# Side-chain changes in a minibinder for a bacterial GCN5-related N-acetyltransferase

The target, a bacterial GCN5-related N-acetyltransferase: MLVRTYQQEDIPQIAKLYYNTVHVINSQDYTPEQIQAWAPEIYPKSYWQKRFKKYQVYVVEIEGVLAGFAELESNGHIDCFYVHHQWQRKGVGKQLMKHLETEAKTLNIPYLFAEVSITAKPFFQRMGFVITEERQKDYRQVYFQQFLMKKSLTEFKDKECEN

The starting design, a 71-residue minibinder: QSPETRRYRREQRELQPLNARFYPQLRPLERQLRRAEREQGAGSPRAQALRAQIRALKEPYYEKLANYKPL

Predicted starting complex, target first:
Amino acid sequence: MLVRTYQQEDIPQIAKLYYNTVHVINSQDYTPEQIQAWAPEIYPKSYWQKRFKKYQVYVVEIEGVLAGFAELESNGHIDCFYVHHQWQRKGVGKQLMKHLETEAKTLNIPYLFAEVSITAKPFFQRMGFVITEERQKDYRQVYFQQFLMKKSLTEFKDKECEN
Amino acid sequence: QSPETRRYRREQRELQPLNARFYPQLRPLERQLRRAEREQGAGSPRAQALRAQIRALKEPYYEKLANYKPL
């Protein structure tokens, strides 16, 4: 299992991974109308190329196949965070998150935050994120429940105050 | 109002007109394509022309969509 920065050659697999994860995994928690609004098709290469100009983008590679990807902004925002539907519950998400936290600390980012789906909420909670807001999002004229979740990356342990 | 909520509201204001222009143009072309595929075949000149029109419509839409959180 290798976590690394994306390369342009990864984009075809990333595009398929996004589409398939939504249709195979998220479909267990969302209606067909919601899934169609979320990922109506495999998005074109140009969509991903444009997005990736403004993000730090990481992939998980297992034996030449991409098992996950994530987007990190310089302000600590995790935008996309997707694990391949055939690699669920194999530690891919944990390794990808560990890499994001390490990169964020290197960039002196004090906390991470994300708009989290119903499907992903238990995973983000296990990673130490807490819900700070629940809301409904209108996306492509369909409503989705979302959880704004945050995790502090700064150490809170203060030896002076514990006596 | 949080900065995250303010960003969400801004994105909604920008996405609504984008989608309102895009889908009414897309849906008729998709219907015409399905009809052309049934009547003339998937490899027909009309089906190929409709696919090219759909690609030309989608390209600027997805370029703009890439600026926003997908979901």

The site spanned several parts of the target. The binder's first helix lay across strands carrying Phe113, Leu148 and Lys150, and reached the loop holding Arg140. Its second helix met target Glu41 and a helix bearing Tyr47, Lys50, Arg51 and Lys54. Its tail ran past the target's acidic Asp79 and Glu115 to the aromatic Trp38, Tyr139 and Phe144.

Every verdict on binding here, like every structure, was computed rather than measured. Each candidate was made from the best design so far, the incumbent, and compared with it.

1. Leucine in place of Ala66, in the binder's second helix, made the design far less likely to bind, by the model. Alanine had nestled against target Tyr47, Lys50 and Arg51, with its backbone hydrogen-bonded to Arg51. With leucine the binder could not be placed reliably, which suggests too little room for a large, branched side chain.

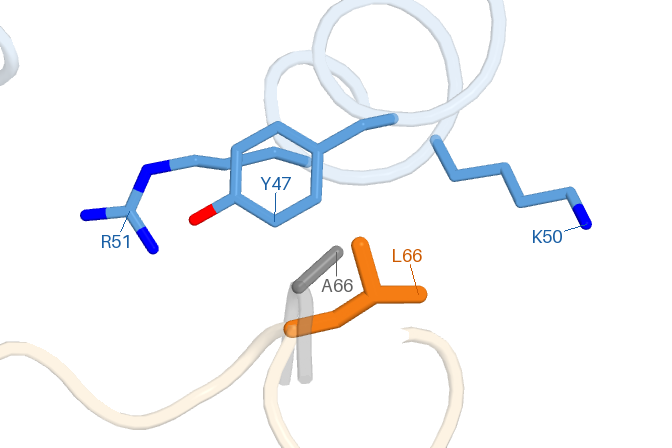
Leucine in place of Ala66 beside target Tyr47, Lys50 and Arg51, with the old side chain gray, the new one orange and target residues blue. Throughout, dashed lines are the polar contacts of just the one model drawn; the discussion ignores those that don't recur across predictions.

2. With lysine in place of Asn19, in the first helix, computed binding went down. Asparagine had only grazed target Arg140, whereas lysine lay against it. Binder Tyr23 and Tyr61 lost their hydrogen bonds to that arginine, and binder Gln12 lost its bond to the backbone of target Asp138. A positive neighbor may have unsettled the arginine's loop.

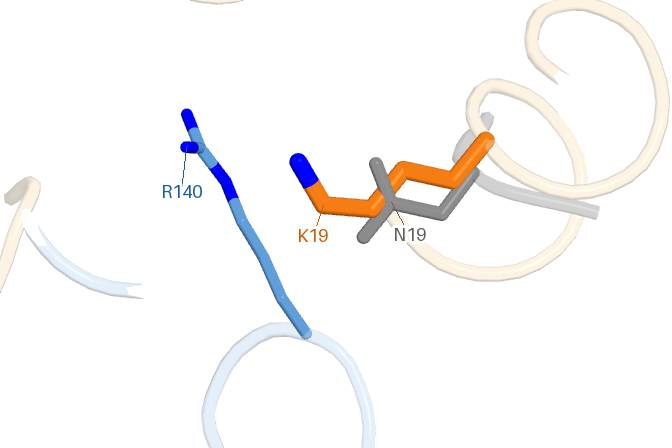
Lysine in place of Asn19, next to target Arg140.

3. Isoleucine in place of Tyr62, in the second helix, was predicted to be tolerated, though it did not displace the incumbent. Tyrosine had hydrogen-bonded to target Glu41 and rested against Glu41, Tyr43, Pro44 and Tyr47, while isoleucine merely brushed Ser46. The binder shifted, losing the hydrogen bonds from its Gln12 and Tyr23. New contacts, including a salt bridge from binder Arg7 to target Asp79, may have compensated.

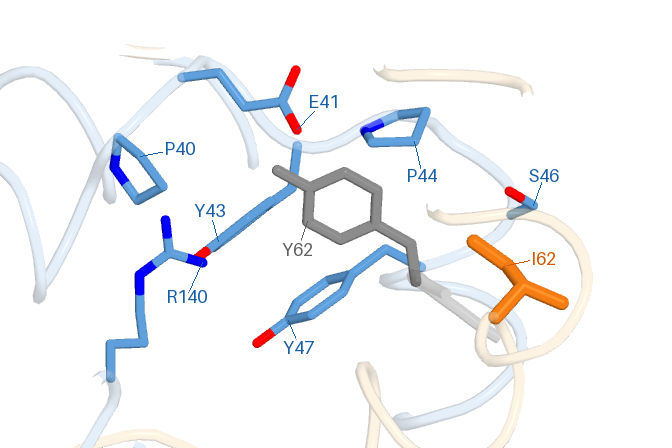
Isoleucine in place of Tyr62, among target Glu41, Tyr43, Pro44, Ser46 and Tyr47.

4. The modelled interaction got weaker with glutamine in place of Ala66. Glutamine still leaned on target Tyr47 and Lys50 and added a hydrogen bond to Lys54, but it gave up alanine's packing and backbone bond with Arg51. As with leucine, the likely trouble was size where the helices approach closely.

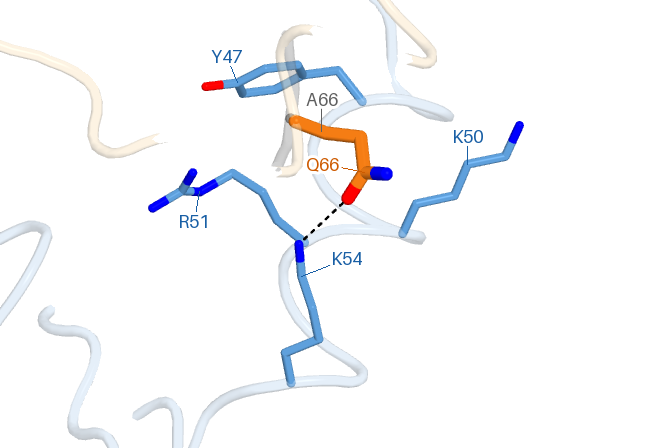
Glutamine in place of Ala66, with target Tyr47, Lys50, Arg51 and Lys54.

5. This candidate combined lysine in place of Gln12 with arginine in place of Tyr62, and computed binding fell sharply. Glutamine had bonded to the backbone of target Asp138, and tyrosine had covered the patch around target Glu41. No dependable pose emerged. Extra positive charge may suit a site rich in lysine and arginine poorly, but neither change could be blamed alone.

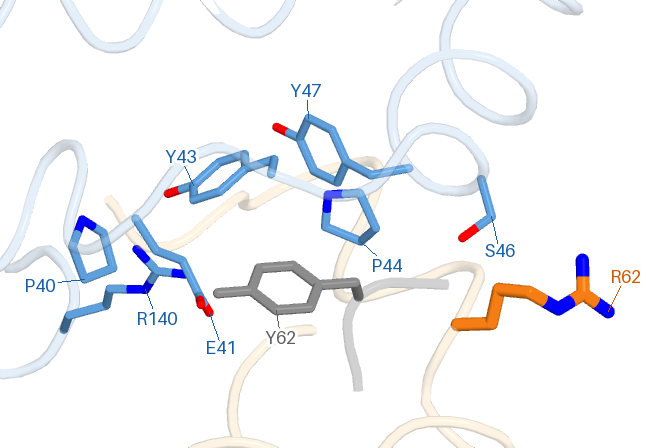
Arginine in place of Tyr62, laid onto the incumbent's pose near target Glu41, Tyr43, Pro44 and Tyr47.

6. Threonine in place of Lys69, in the tail, made the modelled interaction much stronger. Lysine had formed salt bridges with target Asp79 and Glu115. Threonine instead sat against His77 and Asp79, and its backbone hydrogen-bonded to target Lys137. Farther away, binder Glu4 settled against target Lys150, and binder Asn19 and Tyr23 against target Gln141. A compact residue may have let the whole binder seat better, outweighing the lost charge pairing. This candidate became the incumbent.

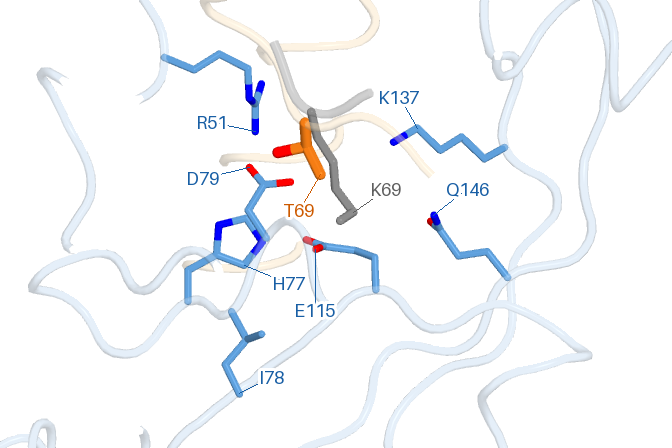
Threonine in place of Lys69, near target His77, Asp79, Glu115 and Lys137.

7. Computed binding went up with proline in place of Leu71, the binder's last residue. Proline kept leucine's contacts with target Trp38, Tyr139 and Phe144, though not those with Lys137 and Tyr82. Binder Pro70 exchanged target Arg51 for Tyr18, and binder Thr69 gained a hydrogen bond to target Asp79. Proline's ring suits aromatic faces and restricts the backbone, so it may have steadied the tail. The change was carried forward alongside Thr69.

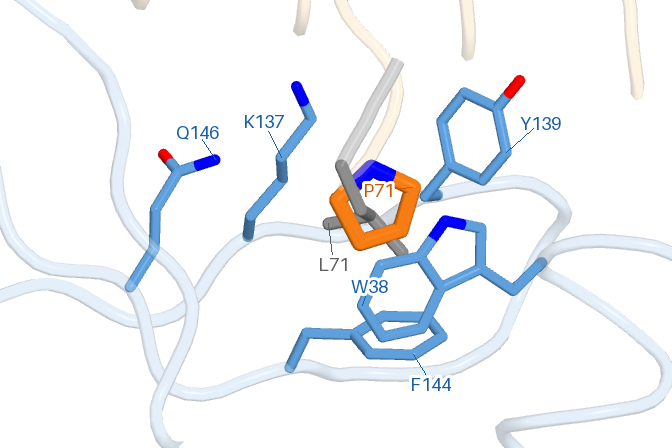
Proline in place of Leu71, against target Trp38, Tyr139 and Phe144.

8. Phenylalanine in place of Tyr68 left computed binding about level and was not kept. This tail residue held target Arg51 through its backbone both before and after, so the tyrosine's hydroxyl appeared to contribute little.

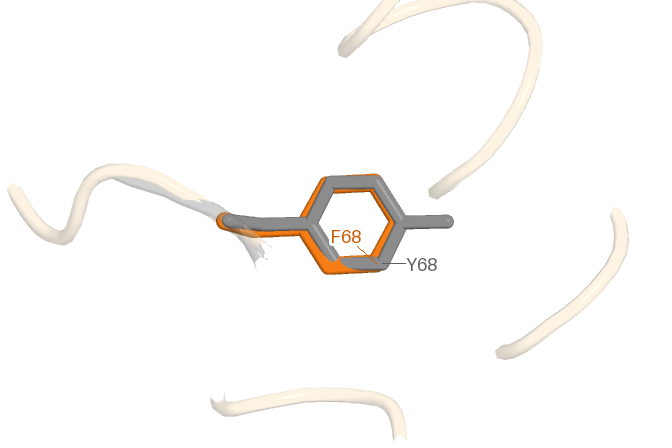
Phenylalanine in place of Tyr68, with no target residue near enough to draw.

9. Phenylalanine in place of Leu65, in the second helix, was predicted to be damaging. Leucine had touched target Tyr47, Tyr139 and Arg140. The ring kept Tyr139 and Arg140 but not Tyr47, and binder Tyr23 lost its hydrogen bond to target Arg140. Those losses may have been signs of an awkward fit for the larger, flatter side chain more than causes in themselves.

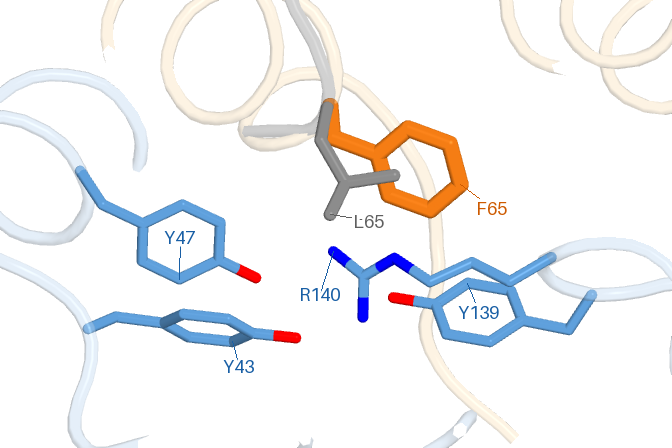
Phenylalanine in place of Leu65, among target Tyr43, Tyr47, Tyr139 and Arg140.

10. With aspartate in place of Tyr61, also in the second helix, the modelled interaction got far weaker. Tyrosine had both lain against target Arg140 and hydrogen-bonded to it. Aspartate offered an opposite charge, yet the candidate had no trustworthy pose. A short acid probably could not match the reach and broad surface of the ring.

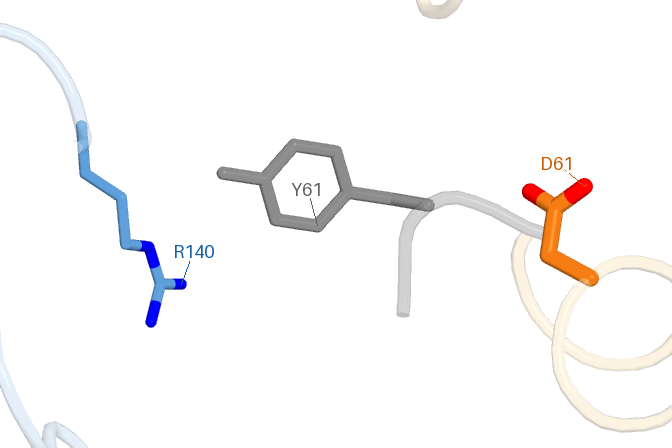
Aspartate in place of Tyr61, laid onto the incumbent's pose beside target Arg140.

11. A candidate with phenylalanine in place of Tyr8, in the first helix, was about as likely to bind as the incumbent, by the model. The ring still rested on target Arg135 and Lys137, and the lost hydrogen bond to the backbone of Gln136 seemed dispensable. Tyrosine stayed.

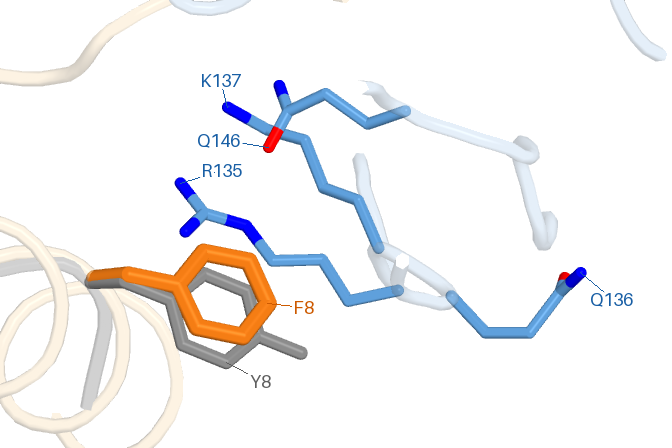
Phenylalanine in place of Tyr8, alongside target Arg135, Gln136 and Lys137.

12. Asparagine in place of Tyr23, together with threonine in place of Lys58, sent computed binding steeply down. Asparagine hydrogen-bonded to target Gln141 and the backbone of Arg140, but no longer covered that arginine as the ring had. Threonine, in the second helix, scarcely reached target Glu41, lysine's salt-bridge partner. Either loss could have mattered.

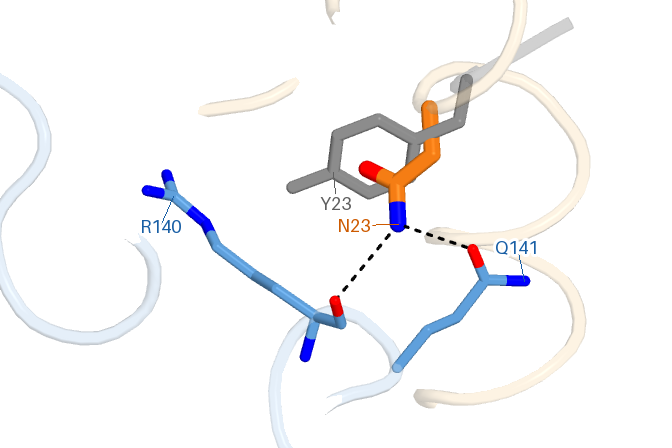
Asparagine in place of Tyr23, by target Arg140 and Gln141.

13. Aspartate in place of Asn67, at the end of the second helix, made no appreciable difference to the modelled interaction. The backbone bond to target Lys54 persisted, and a salt bridge formed with Lys50. Charge pairs often gain little over contact with water, which may explain the result. The incumbent stood.

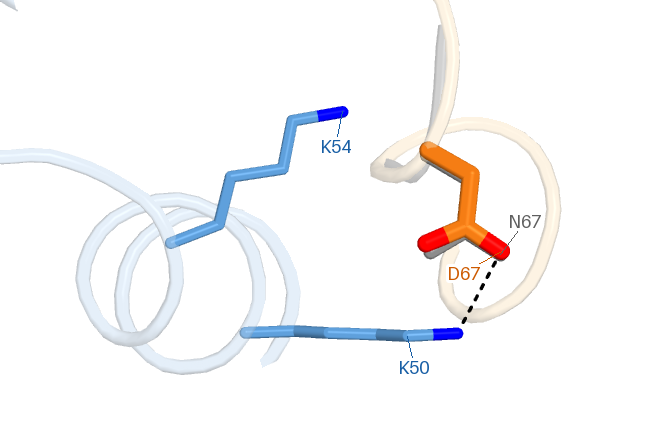
Aspartate in place of Asn67, near target Lys50 and Lys54.

14. Aspartate in place of Glu4 and glutamate in place of Lys58 together made the design less likely to bind, by the model. In the first helix, Glu4 had a salt bridge to target Lys150 and a hydrogen bond to Tyr111. The shorter aspartate lost these, pairing with target Arg135 but sitting near the like-charged Glu115. Glutamate at binder position 58 likewise faced another acid, target Glu41. The cost could not be divided between the changes.

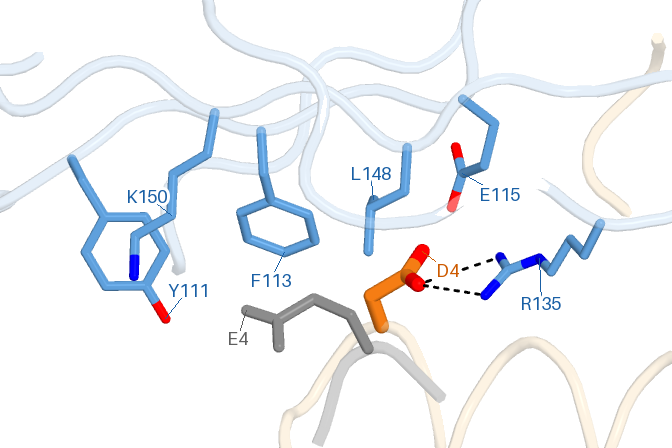
Aspartate in place of Glu4, with target Tyr111, Phe113, Glu115, Arg135, Leu148 and Lys150.

15. Glutamate in place of Ala20, in the first helix, was predicted to be tolerated, without advantage. Both side chains only skimmed target Gln141, so the position seemed too peripheral for the charge to matter. Alanine was retained.

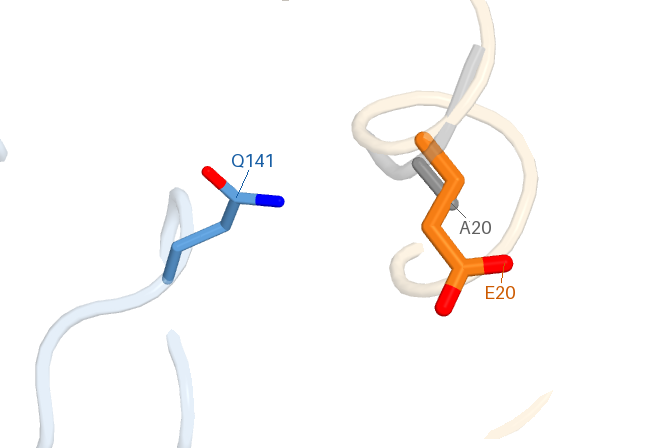
Glutamate in place of Ala20, near target Gln141.

16. Tyrosine in place of Glu4 weakened the modelled interaction. The ring lay on target Phe113, Glu115 and Leu148, and the residue found hydrogen bonds to Arg135 and the backbone of Met149. These apparently did not repay the loss of glutamate's links to target Tyr111 and Lys150, or of the bond from binder Thr5 to target Glu133.

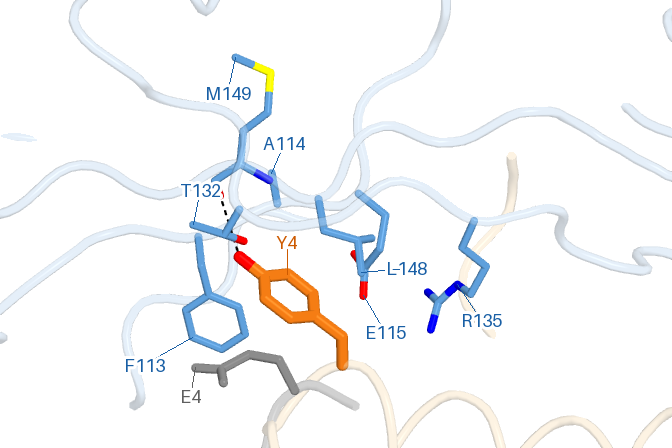
Tyrosine in place of Glu4, among target Phe113, Glu115, Arg135, Leu148 and Met149.

17. Pairing glutamate in place of Arg7 with methionine in place of Lys58 was predicted to be severely damaging. In the first helix, arginine had formed a salt bridge with target Glu73 and a hydrogen bond with His77, despite lying near the target's positive Lys54. Glutamate made no lasting contact, and uncharged methionine lost the bridge to target Glu41. Binder Tyr61 also lost its bond to target Arg140. Broken charge pairing on both helices was a plausible cause, though neither change was tested alone.

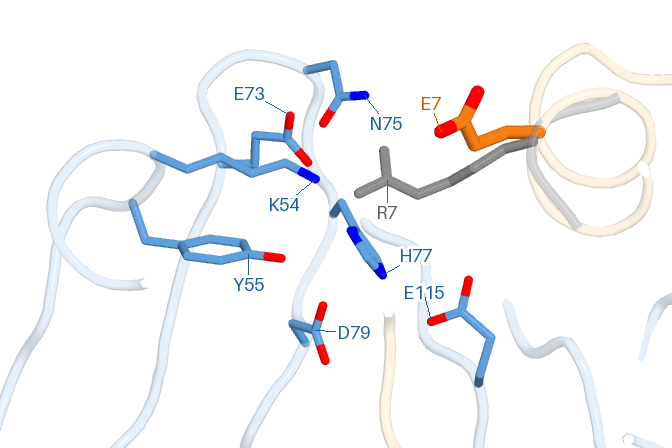
Glutamate in place of Arg7, with target Lys54, Glu73, His77 and Asp79.

18. Computed binding dropped with arginine in place of Glu4. Arginine kept the packing against target Phe113 and Leu148 and formed a salt bridge with Glu115. Like aspartate and tyrosine, however, it let go of target Tyr111 and Lys150, and binder Thr5 again lost target Glu133. That shared pattern suggests glutamate had the length and charge to hold this end of the helix in position.

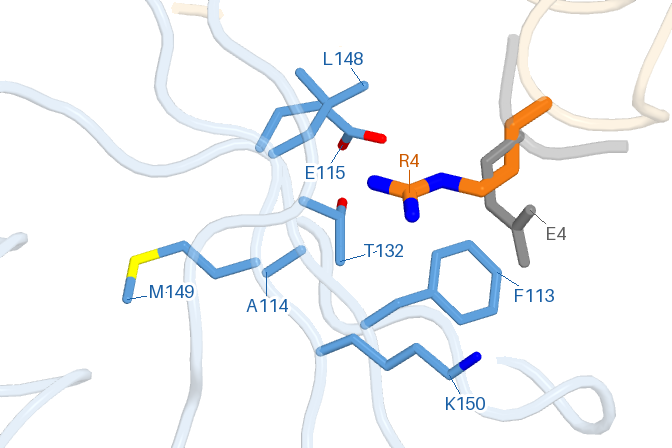
Arginine in place of Glu4, near target Phe113, Glu115, Leu148 and Lys150.

19. With phenylalanine in place of Tyr23 and valine in place of Glu63, the design was more likely to bind, by the model. Phenylalanine stayed against target Arg140 and Gln141 without tyrosine's hydrogen bond. In the second helix, valine traded a backbone bond to target Lys50 for packing against Ser46 and Lys50. Binder Glu59 gained a hydrogen bond to target Ser46 and binder Ala66 closed onto target Arg51, although binder Leu65 left target Tyr47. A snugger fit between the helices may have helped, but neither change could take sole credit. Both were kept.

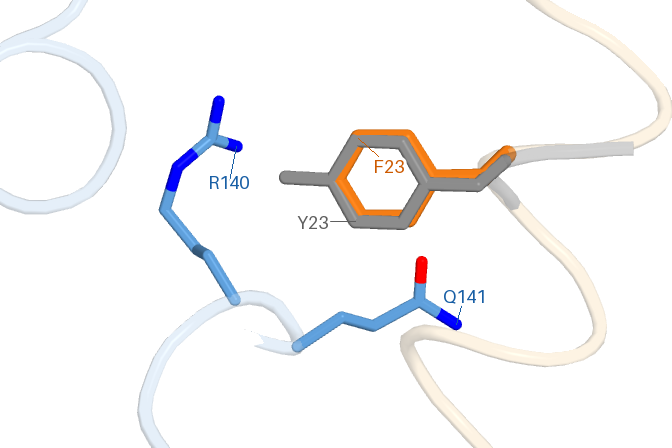
Phenylalanine in place of Tyr23, beside target Arg140 and Gln141.

The highest-ranked design of the series carried Phe23, Val63, Thr69 and Pro71. Its interface was confidently predicted, and its computed binding was far above that of the start.

Its sequence: QSPETRRYRREQRELQPLNARFFPQLRPLERQLRRAEREQGAGSPRAQALRAQIRALKEPYYVKLANYTPP

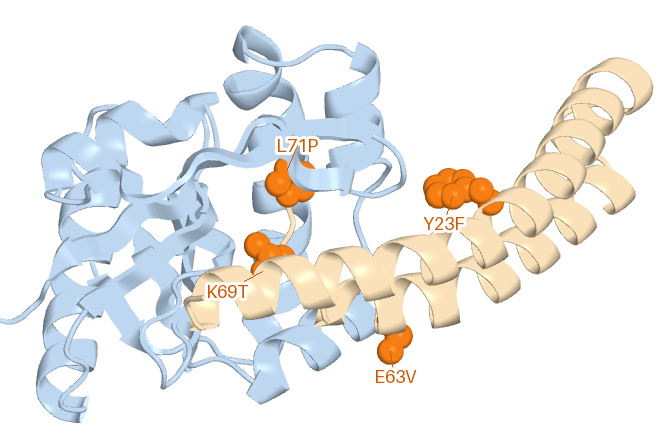
The whole final complex, with the target pale blue, the binder pale orange and the side chains that differ from the start as orange spheres.

For a binder to this target, the predictions favored a compact tail: threonine at position 69 beside target Asp79, and proline at 71 against target Trp38, Tyr139 and Phe144. On the second helix they favored a small alanine at 66, leucine at 65, and tyrosine at 61 to hold target Arg140. On the first they favored glutamate at 4, reaching target Tyr111 and Lys150. Support came only from paired changes for an aromatic ring at 23, valine at 63, and positive residues at 7 and 58 facing target Glu73 and Glu41.

The predictions argued against extra bulk at binder positions 65 and 66, lysine at 19 or 69, a short acid at 61, and every replacement tried for Glu4. They left some freedom at positions 8, 20, 67 and 68, and allowed isoleucine at 62. Across the series, a side chain's fit appeared to be a better guide to computed binding than the chance of adding a salt bridge.